The binder covered a mostly helical surface on the ribosomal processing cysteine protease Prp from an Acholeplasmataceae bacterium. A loop bounded one end, small residues lined the middle, and a patch of leucine, valine and methionine lay beside an aspartate at the other end.

Target sequence: MIRVTVKTYNQFIEEITVSGHANYAEAGYDIVCSAVSTAMYLSLGLIEKVCSKYDFQSNEDEAVMQLKIFETNDLTEMVLDNLVNSLEGISADYADYLQVKIVNRR

Starting minibinder, 67 residues: SPREAFFALVIRSAIKFVEGLQEAVEKGLDDLPADDEEKYEQYKLLIEILKEQLKRLEIFEKYVRNQ

Here is the predicted structure of the unmutated complex.
């Protein structure tokens, strides 16, 4: 199962962590893993252009991707909201393989 | 082939992602205060980037479907 944790602070997204494997199909054929990775990397490419301070880490051995936002703005929030909506859409279609959880710090 | 169908579905999902974001940014641009030139140019720049990404994805989808 892929687990997505969206951490918010004062309603702003400060971190998105994606971990695990869907195990929907064998490696190289897993559309759930591919769709999630594609959404994450497309969003990262946009964040690099619109966000002034962020960090991205990935670890293939641990199957973890983490995006942290240190300085947000309207365009950054639009990109992140679109990412979360897309992941929730995938989860709705593949509920046994992907879970999205939103965690508020307040 | 099954592998080509798999890649076409992933590319289609990416197209929907980009289309959704483009629509959101265009709506946001329509709602911007008229005197905020810096935000206006930032939104326009992002819209152009998204249009180019969409064009490239659509070309790639057609290529994959024809294999």
């Amino acid at each position: 199962m892929i687990r997505v944790t969206v951490k918010t602070y004062n309603q702003f997204i400060e971190e998105i962590t994606v971990s695990g494997h869907a195990n929907y199909a064998e490696a190289g054929y897993d559309i759930v893993c591919s769709a999630v990775s594609t959404a994450m990397y497309l969003s990262l490419g946009l964040i690099e252009k619109v966000c002034s301070k962020y960090d991205f880490q990935s670890n293939e051995d641990e199957a973890v991707m983490q995006l942290k936002i240190f300085e947000t703005n309207d365009l950054t929030e639009m990109v992140l909201d679109n990412l979360v909506n897309s992941l929730e859409g995938i989860s709705a279609d593949y509920a046994d393989y992907l879970q999205v959880k939103i965690v508020n710090r307040r | 082939s099954p592998r080509e169908a798999f890649f076409a579905l992933v590319i289609r999902s990416a197209i929907k992602f980009v289309e959704g974001l483009q629509e959101a940014v265009e709506k946001g641009l329509d709602d911007l205060p008229a005197d905020d030139e810096e935000k206006y140019e930032q939104y326009k720049l992002l819209i152009e980037i998204l249009k180019e990404q969409l064009k490239r994805l659509e070309i790639f989808e057609k290529y994959v479907r024809n294999q």

All structures and outcomes here came from prediction, and none from laboratory measurement.

At the start, the binder's first helix laid F6, L9 and V10 against target residues 29 to 34, F17 against the middle of the site, and L21 against target M78, V79 and N82. Its second helix contributed K39, Y43, L46, I49 and L50. A script chose the mutations, and each design was compared with the best so far, called the parent sequence.

What V10I, Y43H and Q53I did together, basically, was reduce predicted binding. In the parent sequence, V10 had rested on target S34, Y43 had covered target L75 and M78, and Q53 had grazed target L46. The design could not be placed reliably on the target, so no new contacts were available to explain the loss.

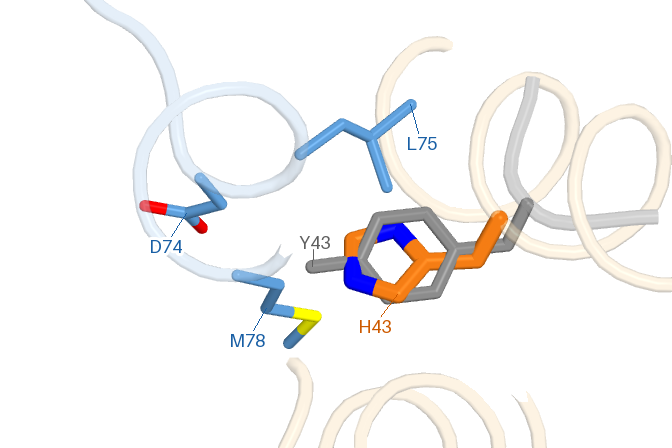
Y43H beside target D74, L75 and M78, with the old side chain gray, the new one orange and target residues blue. Each close-up shows one of several predicted models, with close polar atoms joined by dashes; the text follows the consensus of the predictions, so the two can differ.

As far as predicted binding went, A24T was neutral. The larger threonine turned a glancing touch on target M78 into real packing, but that brought no evident benefit, and alanine stayed.

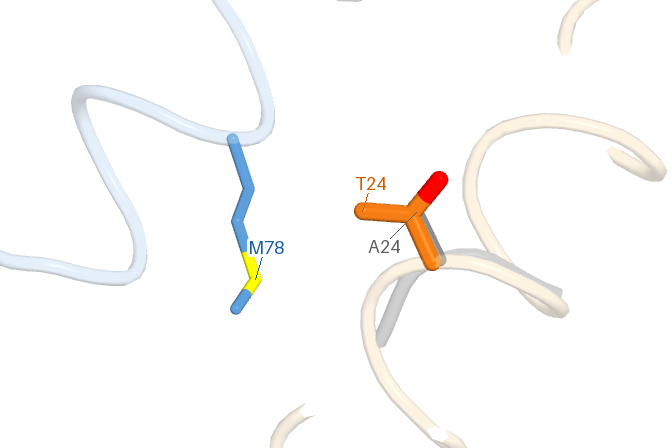
A24T beside target M78.

R3K, S13D and L21I were flagged for a predicted affinity loss. R3 had skimmed target G28 and Y29, S13 had just reached target A35, and L21 had sat against target M78, V79 and N82. No dependable complex emerged. A carboxylate near a nonpolar surface, or altered branching at position 21, could have been responsible.

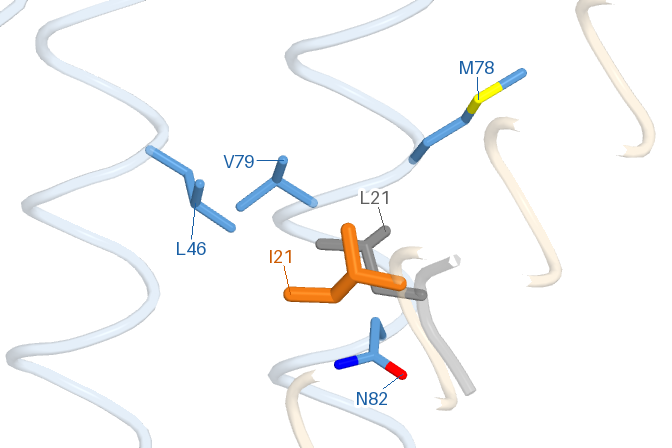
L21I with target L46, M78, V79 and N82.

When F6Y, A24N, V25I and Y43M were introduced, the modelled complex was weaker. F6 had lain across target Y29, D30, I31 and S34, while the other three had all been near target M78. Both ends of the interface changed at once and the binder's placement became uncertain, leaving the cause open.

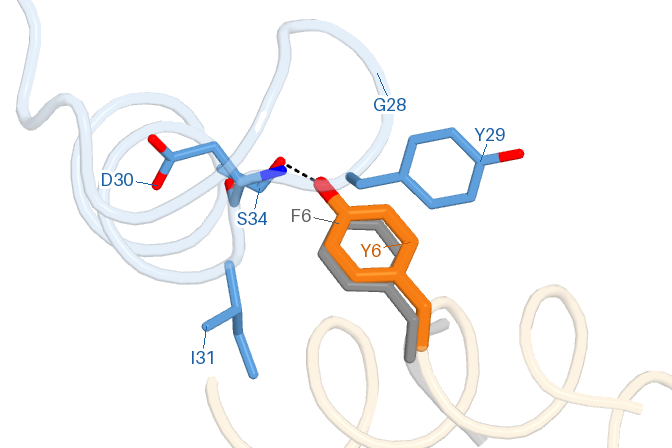
F6Y with target G28, Y29, D30, I31 and S34.

F17M seemed to enhance predicted affinity greatly, and this design became the parent sequence. Phenylalanine had contacted target A39, L42, S43, N82, L83 and S86. Methionine kept A39, L42 and S86, along with the backbone hydrogen bond to N82. Since the gain came with less extensive contact, a slim, flexible chain probably fitted this space between target helices better than a rigid ring.

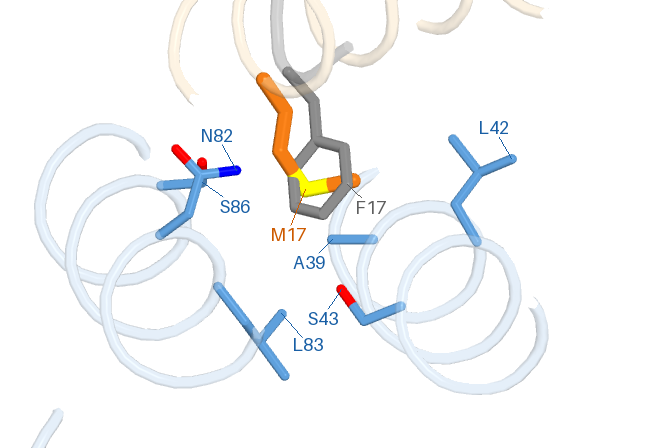
F17M among target A39, L42, S43, N82, L83 and S86.

Computed for V10L, A14G and Y43W: much weaker binding to the target. L10 extended from target S34 to A35 and T38, W43 still covered target L75 and M78, and binder V25 gained packing with M78. G14 gave up only a faint touch on target T38. These contacts did not explain the drop, though glycine may have destabilized the first helix.

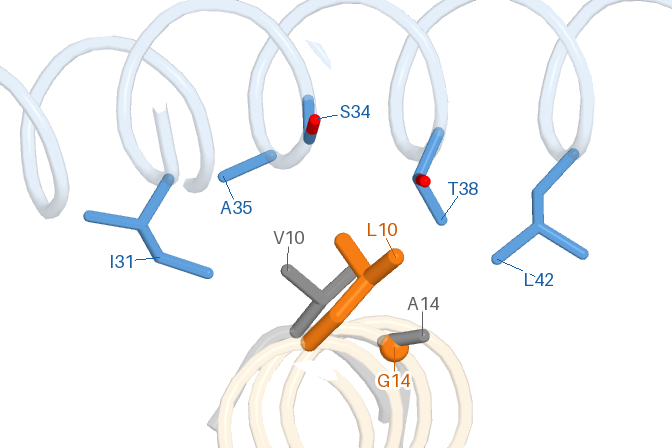
V10L and A14G with target I31, S34, A35, T38 and L42.

What V10M, M17F, Y40E and Y43G did was sharply reduce predicted binding, and no trustworthy arrangement was found. Y40 had made no steady target contact, but glycine removed the ring that had covered target L75 and M78. The design also undid the favorable methionine at position 17, which plausibly accounted for part of the loss.

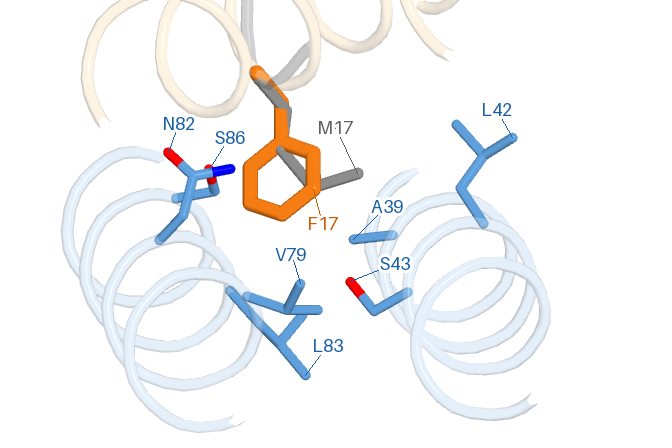
M17F overlaid on the parent's pose, with target A39, L42, S43, N82, L83 and S86.

For modelled binding, F7K, S13F, Y43H and L54I were beneficial, and all four were carried forward. Serine 13 had only brushed target A35 and I90, whereas phenylalanine packed against both, plus T38 and A39. H43 retained target L75 and M78, and positions 7 and 54 stayed off the interface. Binder F6 also gained target G28, and V25 gained M78. Filling the space over the small target residues was the likeliest benefit, although no design isolated it.

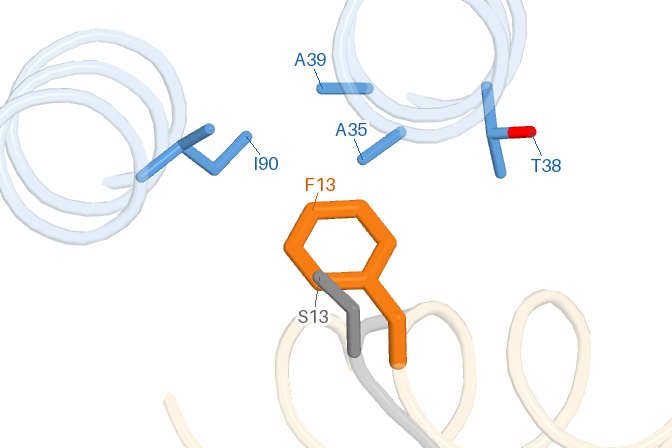
S13F with target A35, T38, A39 and I90.

K39Y was flagged for a large predicted affinity loss. Lysine had formed a salt bridge with target D74, while tyrosine found no steady partner. Farther away, binder F6 lost target S34, and L21 lost a backbone hydrogen bond to target N82 that the parent sequence had made. This single mutation suggested that the charge pair helped seat the whole binder.

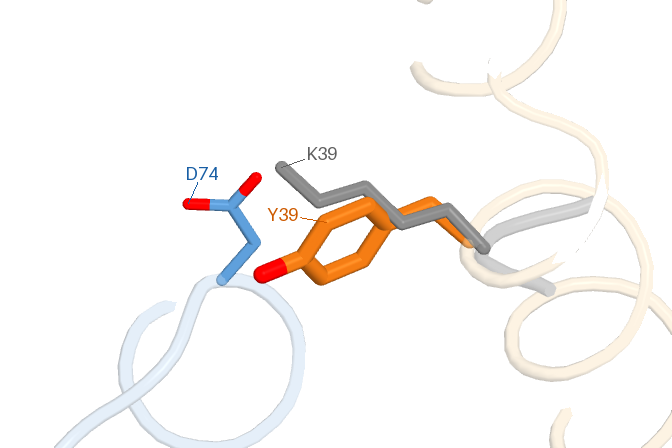
K39Y beside target D74.

With V10Y, L46F and L50D introduced, the predicted complex was far weaker and its geometry unresolved. V10 had met target S34, binder L46 had met target V50 and L75, and binder L50 had met target L46. The rings may have crowded sites suited to aliphatic residues, and aspartate would have brought a charge against a leucine.

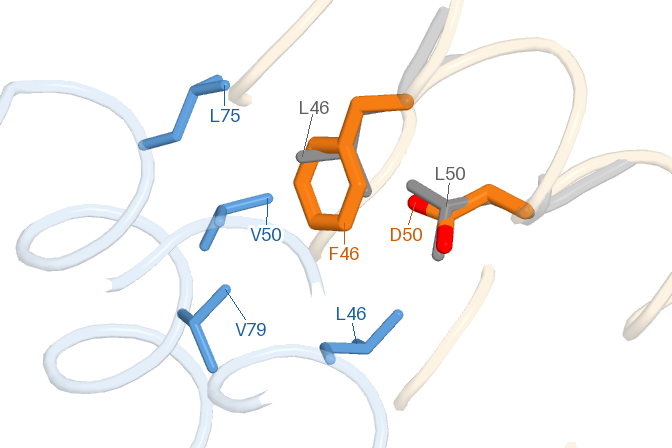
Binder L46F and L50D with target L46, V50, L75 and V79.

R3S, A14W and V25M seemed to diminish predicted affinity severely, leaving no credible binding mode. R3 had been marginal at target Y29, and V25 had rested on target M78. A14 had faced target T38 and L42 with only light contact, and that gap may have been too narrow for tryptophan.

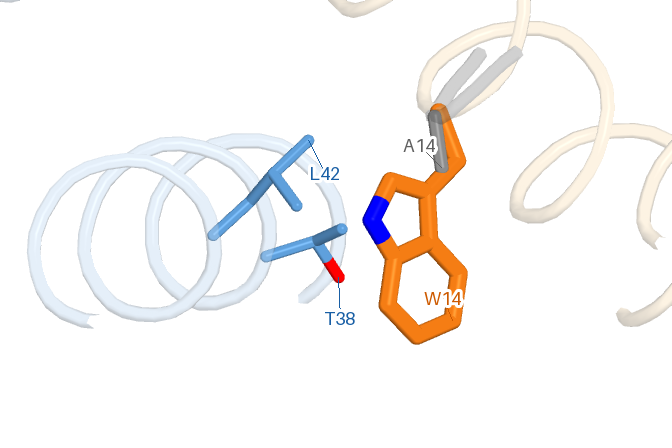
A14W with target T38 and L42.

Computed for F13Y, V18M and G20N: tighter binding, which made this design the parent sequence. Y13 kept target A35 and I90, traded T38 and A39 for Y94, and hydrogen bonded to D93. V18 had scarcely reached target L42, but the longer methionine settled against target L46. N20 remained marginal at target N82, and binder V10 picked up target I31. The polar bond, the added packing and the replacement of a helix glycine could each have contributed.

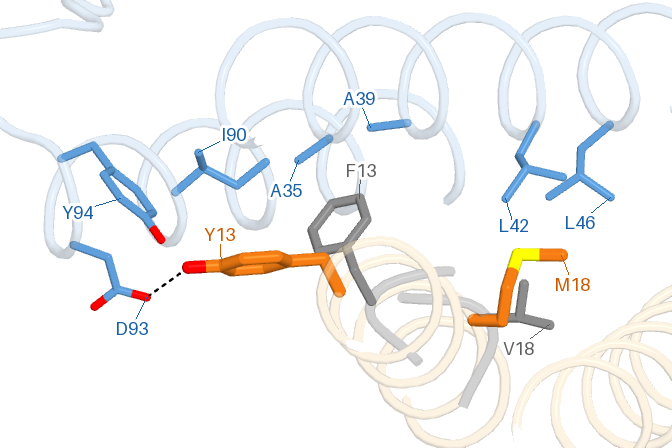
F13Y and V18M with target A35, A39, L42, L46, I90, D93 and Y94.

What V10I, I11T, Y13F and D30A did was leave predicted binding about as it was, so none was kept. F13 lost target Y94 and the bond to D93 but regained A39, while I10 added target A35 and T38. Contact with target L42 passed from binder M17 to M18, and binder positions 11 and 30 stayed clear of the target. Either the hydrogen bond mattered little or the extra packing offset its loss.

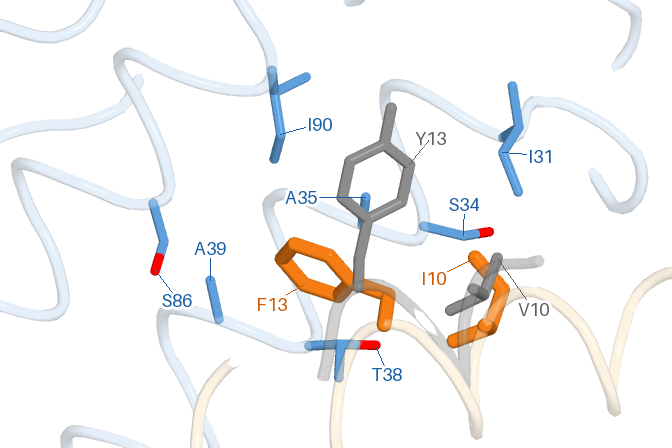
Y13F and V10I with target I31, S34, A35, T38, A39, S86 and I90.

In terms of computed binding, L50V was neutral and was not retained. Valine reached target L46 just as leucine had, suggesting that a shorter hydrophobic side chain was sufficient there.

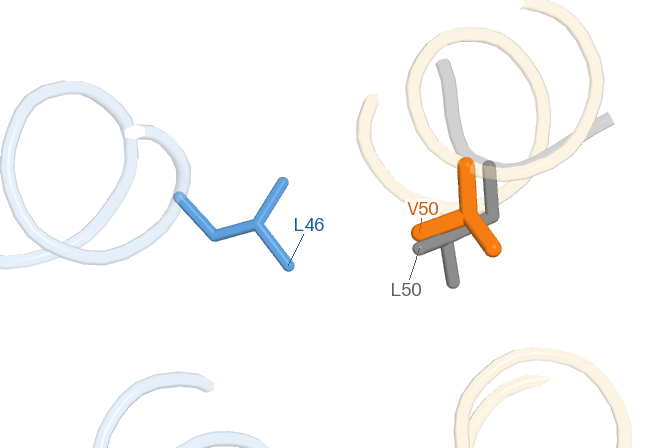
Binder L50V beside target L46.

L9N, L21V and V25K were flagged for a steep predicted affinity loss, with no reliable placement on the target. L9 had covered target I31, L21 had spanned target M78, V79 and N82, and V25 had leaned on M78. Making two of these residues polar and shortening the third probably eroded hydrophobic contact at both ends.

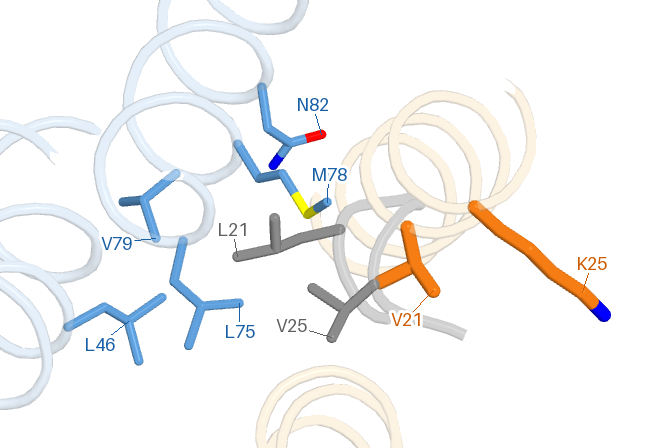
L21V and V25K overlaid on the parent's pose, with target L46, L75, M78, V79 and N82.

When F6Q, L9H, A24L and L50A were introduced, the modelled complex was weaker. Q6 held target Y29 and I31 but lost D30 and S34, A50 no longer reached target L46, and binder Y13 lost target A35. H9 kept I31 and hydrogen bonded to target Y94, L24 packed against target N82, and binder V10, V25 and L46 each gained contact. Those additions apparently did not repay the lost nonpolar packing.

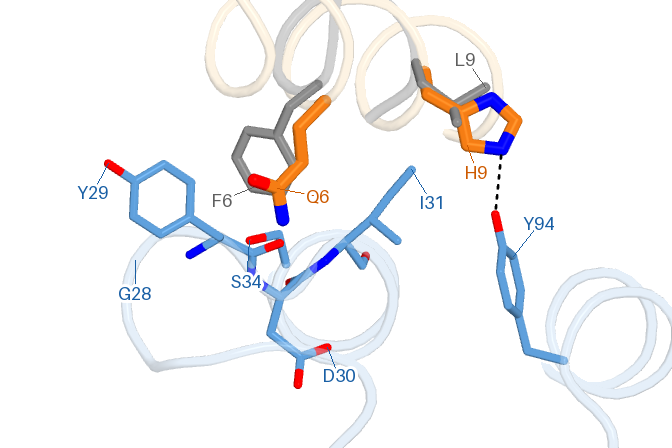
F6Q and L9H with target G28, Y29, D30, I31, S34 and Y94.

Q42E seemed to leave predicted affinity intact, and glutamine stayed. Both residues only skirted target L75, so the new charge probably sat too far out to matter.

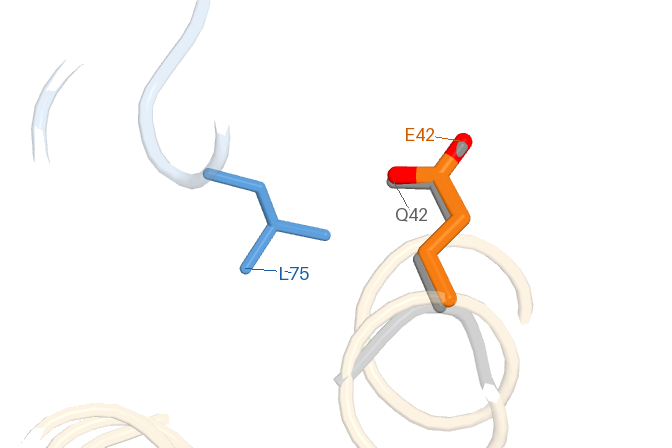
Q42E beside target L75.

Computed for F6M, L21F, G28S and Q42R: much weaker binding. M6 lost target S34, and F21 added target L46 but lost the backbone hydrogen bond to N82. S28 moved from light contact to packing with target M78, R42 hydrogen bonded to the backbone of target V50, and binder V10 gained target A35. The S34 and N82 losses echoed K39Y and may have reflected a shifted binder, but no single mutation could be blamed.

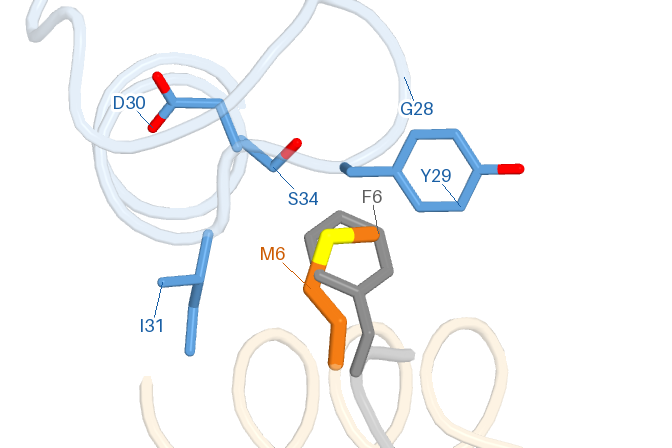
F6M with target G28, Y29, D30, I31 and S34.

The best design overall was the one produced by F13Y, V18M and G20N. It differed from the start by F7K, S13Y, F17M, V18M, G20N, Y43H and L54I, and had a confidently modelled interface and far better predicted binding.

Final sequence: SPREAFKALVIRYAIKMMENLQEAVEKGLDDLPADDEEKYEQHKLLIEILKEQIKRLEIFEKYVRNQ

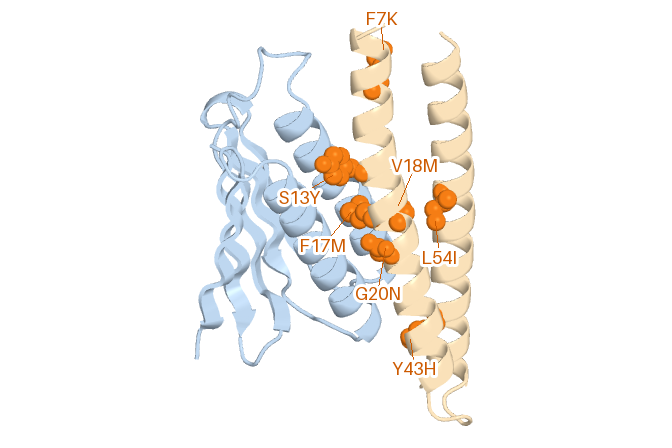
The final complex, with the target pale blue, the binder pale orange and side chains that differ from the start as orange spheres.

The predictions most clearly favored two features: a flexible methionine at binder position 17, among target A39, L42, L83 and S86, and a lysine at position 39 opposite target D74. On evidence from combined mutations, they also favored phenylalanine or tyrosine at 13 over target A35 and I90, and methionine at 18 toward target L46.

Around these, the preferred designs kept F6 on the target loop, L9 and V10 by target I31, and L21 and V25 on target M78. On the second helix, histidine at 43 and leucine at 46 covered target L75, I49 met target K49, and either leucine or valine at 50 served against target L46.

The predictions argued against phenylalanine at 17 and against giving up the salt bridge. More tentatively, they disfavored glycine or tryptophan at 14, replacing F6 or L21, and polar residues at 9, 25 or 50. Extra contacts alone were a poor guide, since several designs gained them with no improvement in predicted binding.